# Editing a Nanobody Interface, Variant by Variant

The target is the rRNA small subunit methyltransferase F RNA-binding PUA-like domain-containing protein.

Target sequence: MRAFILKYLRDRFSIQKKIFSNYSFIIKGEKIWIVYKDVLEKNLDGLNIESVGLLFGRYFKRQERFKPTTNALQIFGRYATKNIVELNEKEKDMYIKGYDLEKKLNLEEGYVIIKFKNDILGCGLYRNGKIKNQIPKARKIF

Starting nanobody, the first incumbent: DVQLQASGGGSVQAGGSLRLSCVASQNLYDFVDVGWYRQVPGSQRERVALILGSRTFYAGSVEGRFTISRDNAKNSIYLQMNNLKPEDSAVYYCRAYGEDEYWGQGTQVTVSS

Predicted complex (target, then binder):
Amino acid sequence: MRAFILKYLRDRFSIQKKIFSNYSFIIKGEKIWIVYKDVLEKNLDGLNIESVGLLFGRYFKRQERFKPTTNALQIFGRYATKNIVELNEKEKDMYIKGYDLEKKLNLEEGYVIIKFKNDILGCGLYRNGKIKNQIPKARKIF
Amino acid sequence: DVQLQASGGGSVQAGGSLRLSCVASQNLYDFVDVGWYRQVPGSQRERVALILGSRTFYAGSVEGRFTISRDNAKNSIYLQMNNLKPEDSAVYYCRAYGEDEYWGQGTQVTVSS
């Protein structure tokens, strides 16, 4: 699993594997947790993974597909140099409200990092001239 | 290159408090994680506290007594140490990690019984 995740991050986002050298991945069901490597020097049985790690992504076994969380991209995505979508202020306002964006890009289909100025807003799914929002939508009851 | 300057160590009696500070020469958001480690002579450095994104993590021996925080406007990381015990005596090092690993010079904490 580690080799697959690191290969995906390198191939998709050009994030170098050395960024993760102090971290390990723990799989619990479909969830992939990232933990500091010193946690593995202890017995992990009965350990509350949330108390020692961060949810990094999900692995969809049938599709053999990894999806990073927004939080994972906010921490590690700053080292990406590929498949980054820069938003203008209007697009940023729509995106943080949970809307999809109409935006034709010269990118391969798949997950993209959504950025506004120096801020990583999260993950998007680019397909056919659209960026599907991957941040949980706020309810529109206001 | 990144410079980390640690301070705030000293001597205190058991049950006392200290606050450590670490000033970085660049924006703390440039790092994957920041944290505090400690070392007793003859032992390896051990992780005491870590900030990773918006999450904080602590060694079990200090949980509930120590609090890590950061002030990005001051490029500073803090460790508030309450209810100190003699076994907390060590040299405390701040660390910042990104593309490279950076260490502060250390600050001595001595807790008397």

Structures and outcomes alike are computed: each verdict below is a predicted change in binding, not a measured one. Residues are numbered sequentially along each chain shown.

## 1. D33F and G98R

The D33F, G98R variant binds the target far worse, probably, so the incumbent stays. In CDR1, D33 hydrogen-bonds to target Y23; in CDR3, G98 only grazes target I19 and Y79. With both replacements, the model finds no placement it trusts. One likely factor is that phenylalanine's side chain cannot hydrogen-bond, so the link to Y23 has no substitute.

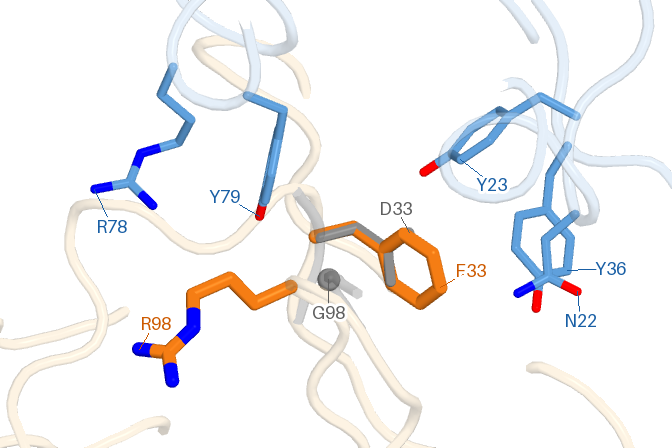
The D33F and G98R replacements laid onto the earlier pose, with the old side chains gray, the new ones orange and target residues N22, Y23, Y36, R78 and Y79 blue. Throughout, dashed lines are the polar contacts of just the one model drawn; the text follows the consensus of the predictions, so the two can differ.

## 2. F57M, Y97K and G98E

Computationally, the binder carrying F57M, Y97K and G98E compares very unfavorably with the incumbent, which is kept. In CDR2, F57 packs against target S51, V52 and G53. In CDR3, Y97 hydrogen-bonds to the backbone of target K18 and to S21, and rests on I19 and N22. No reliable pose emerges for the variant. K97 may contribute by bringing a positive charge close to target K18, which is also positive.

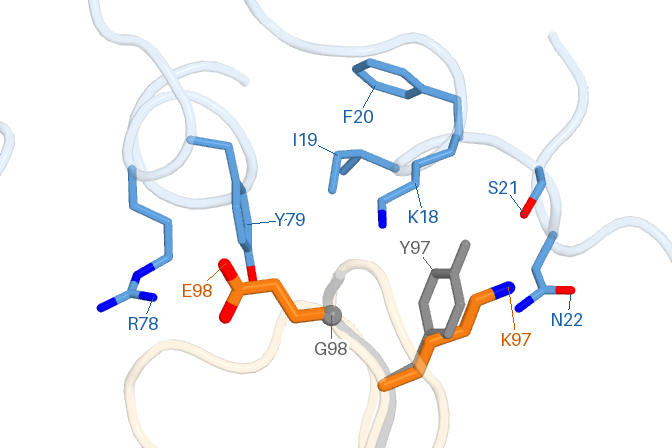
Y97K and G98E laid onto the earlier pose, near target residues K18, I19, F20, S21, N22, R78 and Y79.

## 3. Y29W, F31A and R95W

The Y29W, F31A, R95W variant's engagement with the target likely fades a great deal, and the incumbent stands. The backbone of Y29 hydrogen-bonds to target R78, F31 lightly touches R78 and Y79, and R95 in CDR3 hydrogen-bonds to target Y36. None of these contacts can be confirmed afterward, because the predicted placement is unreliable. F31A removes an aromatic ring beside the target, a plausible cost, but the three replacements cannot be separated.

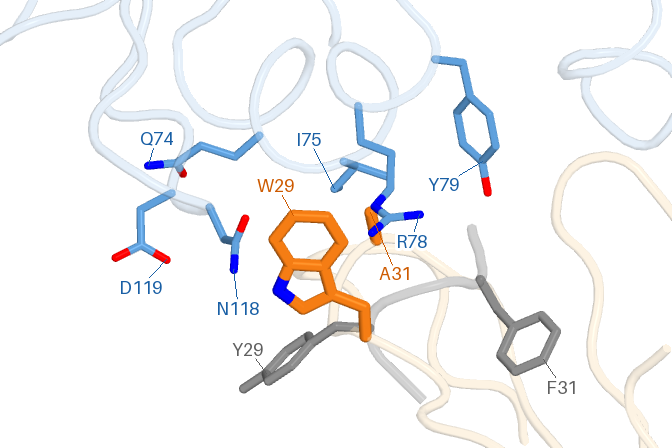
Y29W and F31A laid onto the earlier pose, near target residues Q74, I75, R78, Y79, N118 and D119.

## 4. G98K and E99L

The G98K, E99L variant is scored against the incumbent, and its predicted binding is judged better. Both replacements carry forward. K98 now packs on target Y79, which G98 only grazed. E99 packed on Y79; L99 instead packs on target Q16, K18 and I19, while its backbone keeps the hydrogen bond to K18. The gain probably owes something to leucine's greasy side chain meeting I19, where glutamate offered a charge.

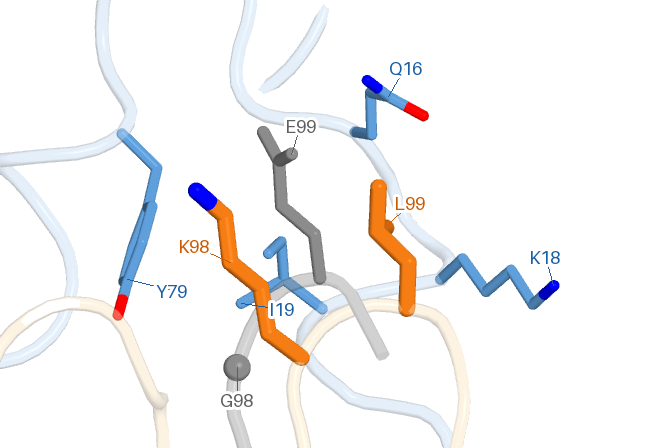
G98K and E99L in CDR3, near target residues Q16, K18, I19 and Y79.

## 5. D33Y, R55Y and Y97F

The D33Y, R55Y, Y97F variant binds the target far worse, probably, and none of it is kept. In the incumbent, D33 hydrogen-bonds to target Y23, R55 in CDR2 hydrogen-bonds to the backbone of E50 and packs on L54, and Y97 hydrogen-bonds to the backbone of K18. The variant yields no dependable pose. D33Y swaps a small acid for a bulky ring, which may not fit, though the blame cannot be divided among the three.

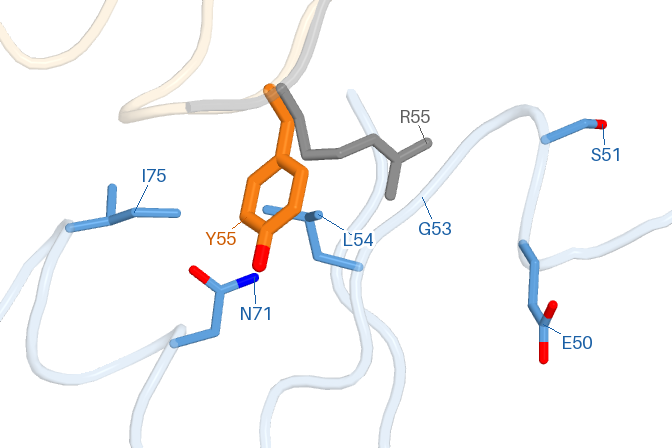
R55Y laid onto the earlier pose, near target residues E50, S51, G53, L54, N71 and I75.

## 6. D30G and Y97F

Computationally, the binder carrying D30G and Y97F compares unfavorably with the incumbent, which remains. G30 in CDR1 keeps the hydrogen bond from its backbone to target Y79, just as D30 had it. F97 packs on target I19 but loses the hydrogen bond to the backbone of K18. Phenylalanine lacks tyrosine's hydroxyl, so the missing bond is a reasonable, unproven explanation.

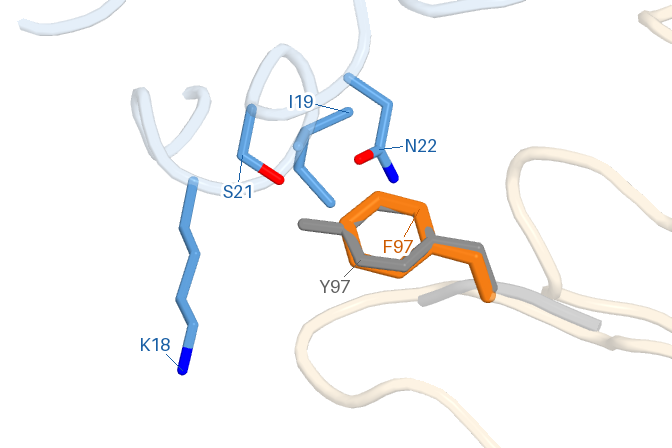
Y97F in CDR3, near target residues K18, I19, S21 and N22.

## 7. D30G and K98G

The D30G, K98G variant's engagement with the target likely remains steady, so the incumbent is left as it was. G30 again keeps its backbone bond to target Y79. G98 gives up K98's packing on Y79, while L99 gains contact there. F31 loses backbone hydrogen bonds to R78 and Y79, yet R55 gains one to the backbone of G53. These gains and losses may roughly cancel.

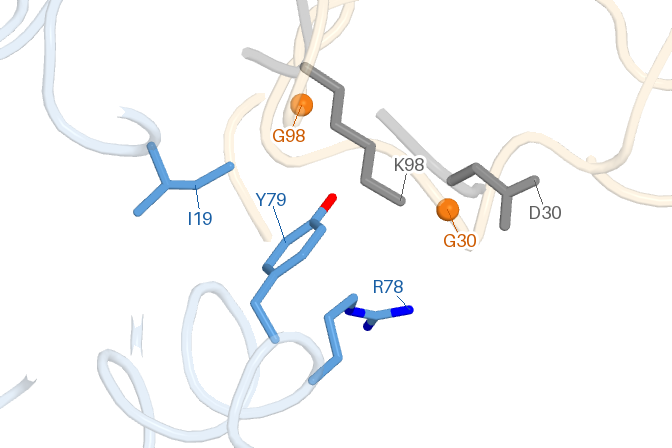
D30G and K98G, near target residues I19, R78 and Y79.

## 8. V32A, L99I and D100G

The V32A, L99I, D100G variant is scored against the incumbent, and its predicted binding is judged far worse. Nothing carries forward. V32 in CDR1 packs on target I19, F76 and Y79; L99 packs on Q16, K18 and I19; D100 forms a salt bridge with K18. The variant has no pose worth reading in detail. Glycine has no charged side chain, so D100G must forfeit that salt bridge, one likely cost among three changes.

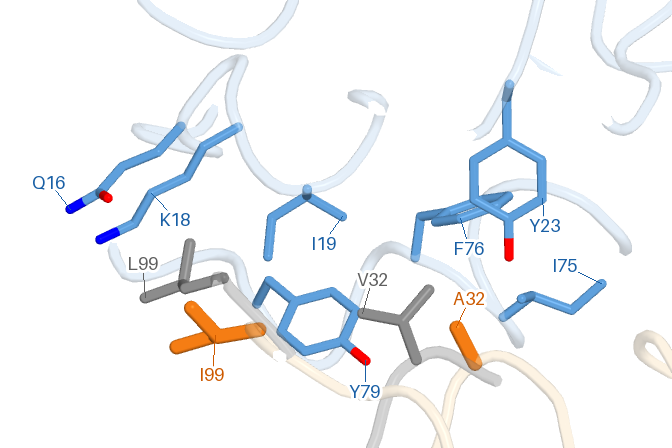
V32A and L99I, near target residues Q16, K18, I19, Y23, I75, F76 and Y79.

## 9. Y29W and F57M

The Y29W, F57M variant binds the target worse, probably, and the incumbent holds. W29 packs on target R78 but no longer shows the backbone hydrogen bond that Y29 made there. F57 packs on S51, V52, G53 and L54; M57 keeps only G53. Losing the flat aromatic ring may explain the reduced packing, although W29 changes at the same time.

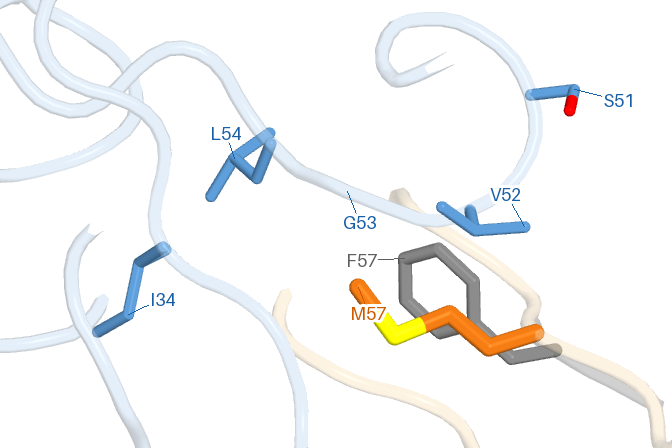
F57M in CDR2, near target residues I34, S51, V52, G53 and L54.

## 10. Y29S, L52I and Y97V

Computationally, the binder carrying Y29S, L52I and Y97V compares very unfavorably with the incumbent, which is retained. L52 in CDR2 packs on target Y23, L54 and I75, Y29's backbone bonds to R78, and Y97 bonds to the backbone of K18. The modelled complex is too uncertain to show what replaces them. Valine's side chain cannot hydrogen-bond, so Y97V plausibly contributes.

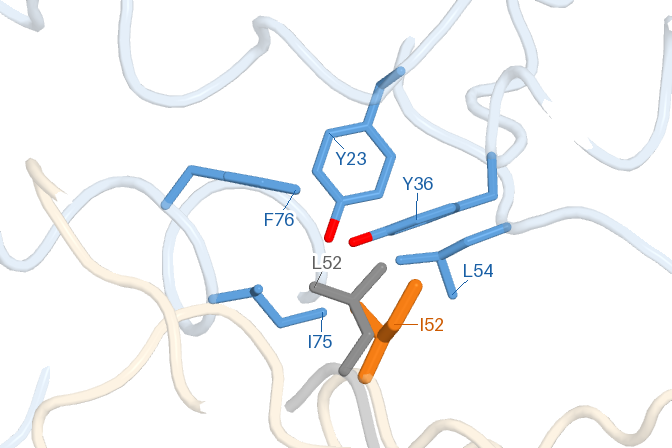
L52I in CDR2, near target residues Y23, Y36, L54, I75 and F76.

## 11. G53N and F57Y

The G53N, F57Y variant's engagement with the target likely fades sharply, and the incumbent stays in place. The binder's G53 just touches target I75, while F57 packs on S51, V52, G53 and L54. The prediction settles on no clear pose. Asparagine is larger than glycine and may crowd this part of CDR2, but F57Y could equally be responsible.

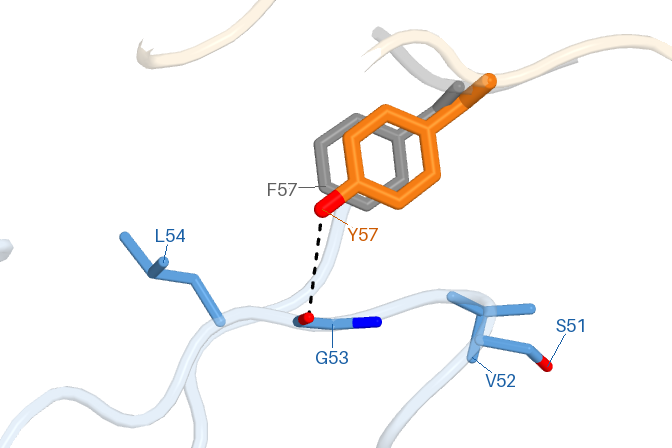
F57Y in CDR2, near target residues S51, V52, G53 and L54.

## 12. D30G, T56A and K98G

The D30G, T56A, K98G variant is scored against the incumbent, and its predicted binding is judged better. All three replacements carry forward, returning position 98 to glycine. G30 keeps its backbone bond to target Y79, and L99 now packs on Y79. D30G and K98G made little difference without T56A, which points to T56A as the useful addition. Yet neither T56 nor A56 steadily touches the target, so the contacts do not explain why.

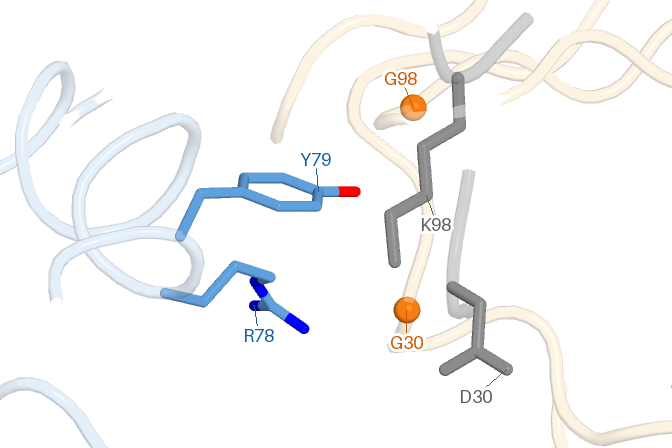
D30G and K98G, near target residues R78 and Y79.

## 13. D33Y, F57S and L99E

The D33Y, F57S, L99E variant binds the target far worse, probably, and is set aside. D33 hydrogen-bonds to target Y23, F57 packs on S51, V52, G53 and L54, and L99 packs on K18 and Y79. The variant gives no trustworthy pose. Serine is small and polar, so it cannot replace phenylalanine's hydrophobic packing; that is one likely cost, not an isolated cause.

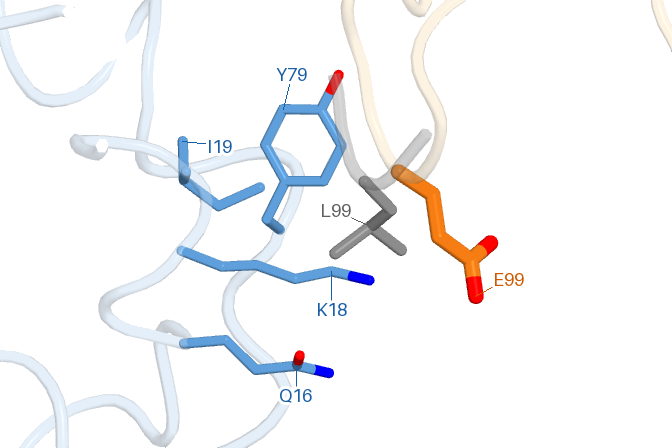
L99E laid onto the earlier pose, near target residues Q16, K18, I19 and Y79.

## 14. Y29W, L50T and Y97Q

Computationally, the binder carrying Y29W, L50T and Y97Q compares favorably with the incumbent and takes its place, with all three replacements. W29 keeps the backbone bond to target R78. In CDR2, L50 packed on Y23 and Y36; T50 packs on Y36 and hydrogen-bonds to it. Q97 exchanges Y97's bond to the backbone of K18 for one to the backbone of I19. The new polar contacts may help, but no single replacement can claim the gain.

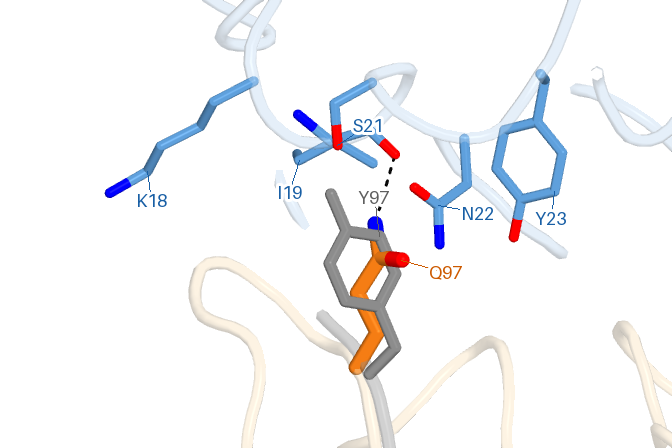
Y97Q in CDR3, near target residues K18, I19, S21, N22 and Y23.

## 15. V32W and F57L

The V32W, F57L variant's engagement with the target likely fades severely, so the incumbent is unchanged. W32 packs on more of the target than V32 did, adding I19, Y23 and F76 while losing R78. L57, however, only skims the surface where F57 packed on Y36, V52, G53 and L54. The lost aromatic packing may outweigh the added contacts, though the pair is not separated.

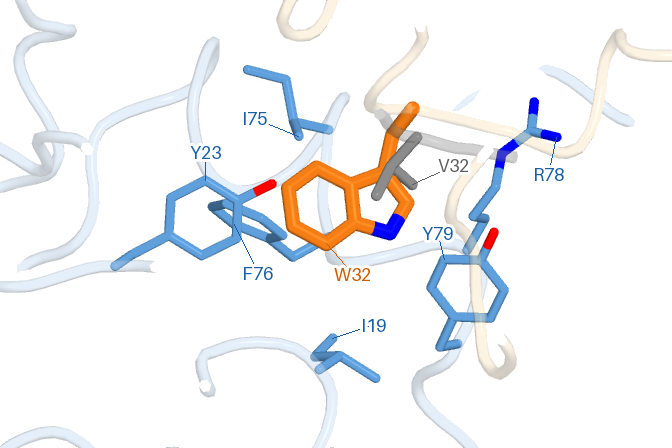
V32W in CDR1, near target residues I19, Y23, I75, F76, R78 and Y79.

## 16. D33N and L99M

The D33N, L99M variant is scored against the incumbent, and its predicted binding is judged worse. Neither replacement is kept. N33 retains D33's contacts with target Y23 and Y36. M99 keeps I19 and Y79 and adds Q16 and K18. R55 loses a hydrogen bond to the backbone of S51, but overall the contacts do not explain the decline.

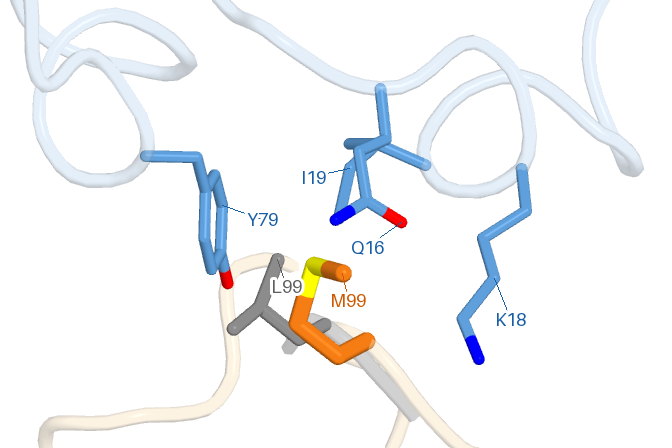
L99M in CDR3, near target residues Q16, K18, I19 and Y79.

## The final design

The overall best is the incumbent from variant 14, predicted to bind far better than the starting nanobody. It carries Y29W, D30G, L50T, T56A, Y97Q and E99L.

Final nanobody sequence: DVQLQASGGGSVQAGGSLRLSCVASQNLWGFVDVGWYRQVPGSQRERVATILGSRAFYAGSVEGRFTISRDNAKNSIYLQMNNLKPEDSAVYYCRAQGLDEYWGQGTQVTVSS

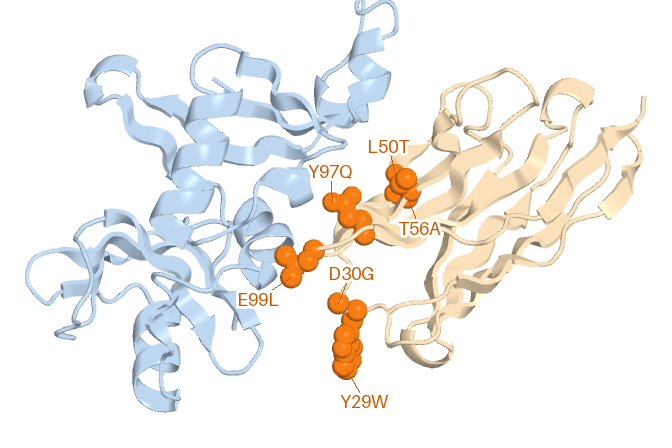
The whole final complex, with the target pale blue, the binder pale orange and the side chains that differ from the start shown as orange spheres.

## What this target wants from a binder

In CDR3, the predictions favor leucine at 99, packing on target I19 and Y79; isoleucine, glutamate and methionine all appear in losing combinations. Position 97 seems to want a polar, uncharged side chain that reaches the target's backbone: tyrosine and glutamine serve, while lysine, phenylalanine and valine occur only in variants that lose. D100 is worth keeping for its salt bridge with K18. Glycine suffices at 98.

In CDR2, keep F57 for its packing around V52, G53 and L54: methionine, tyrosine, serine and leucine never appear in a winner. R55 reaches the backbone of E50, S51 and G53, and T50 suits target Y36.

In CDR1, keep D33, which bonds to Y23 and Y36, and avoid bulky rings there. V32 appears well sized, since neither alanine nor tryptophan succeeds. Positions 29 and 30 hold the target through their backbones, so tryptophan and glycine are tolerated.

Most of these lessons come from combined replacements and remain tentative. More contacts alone do not guarantee better predicted binding.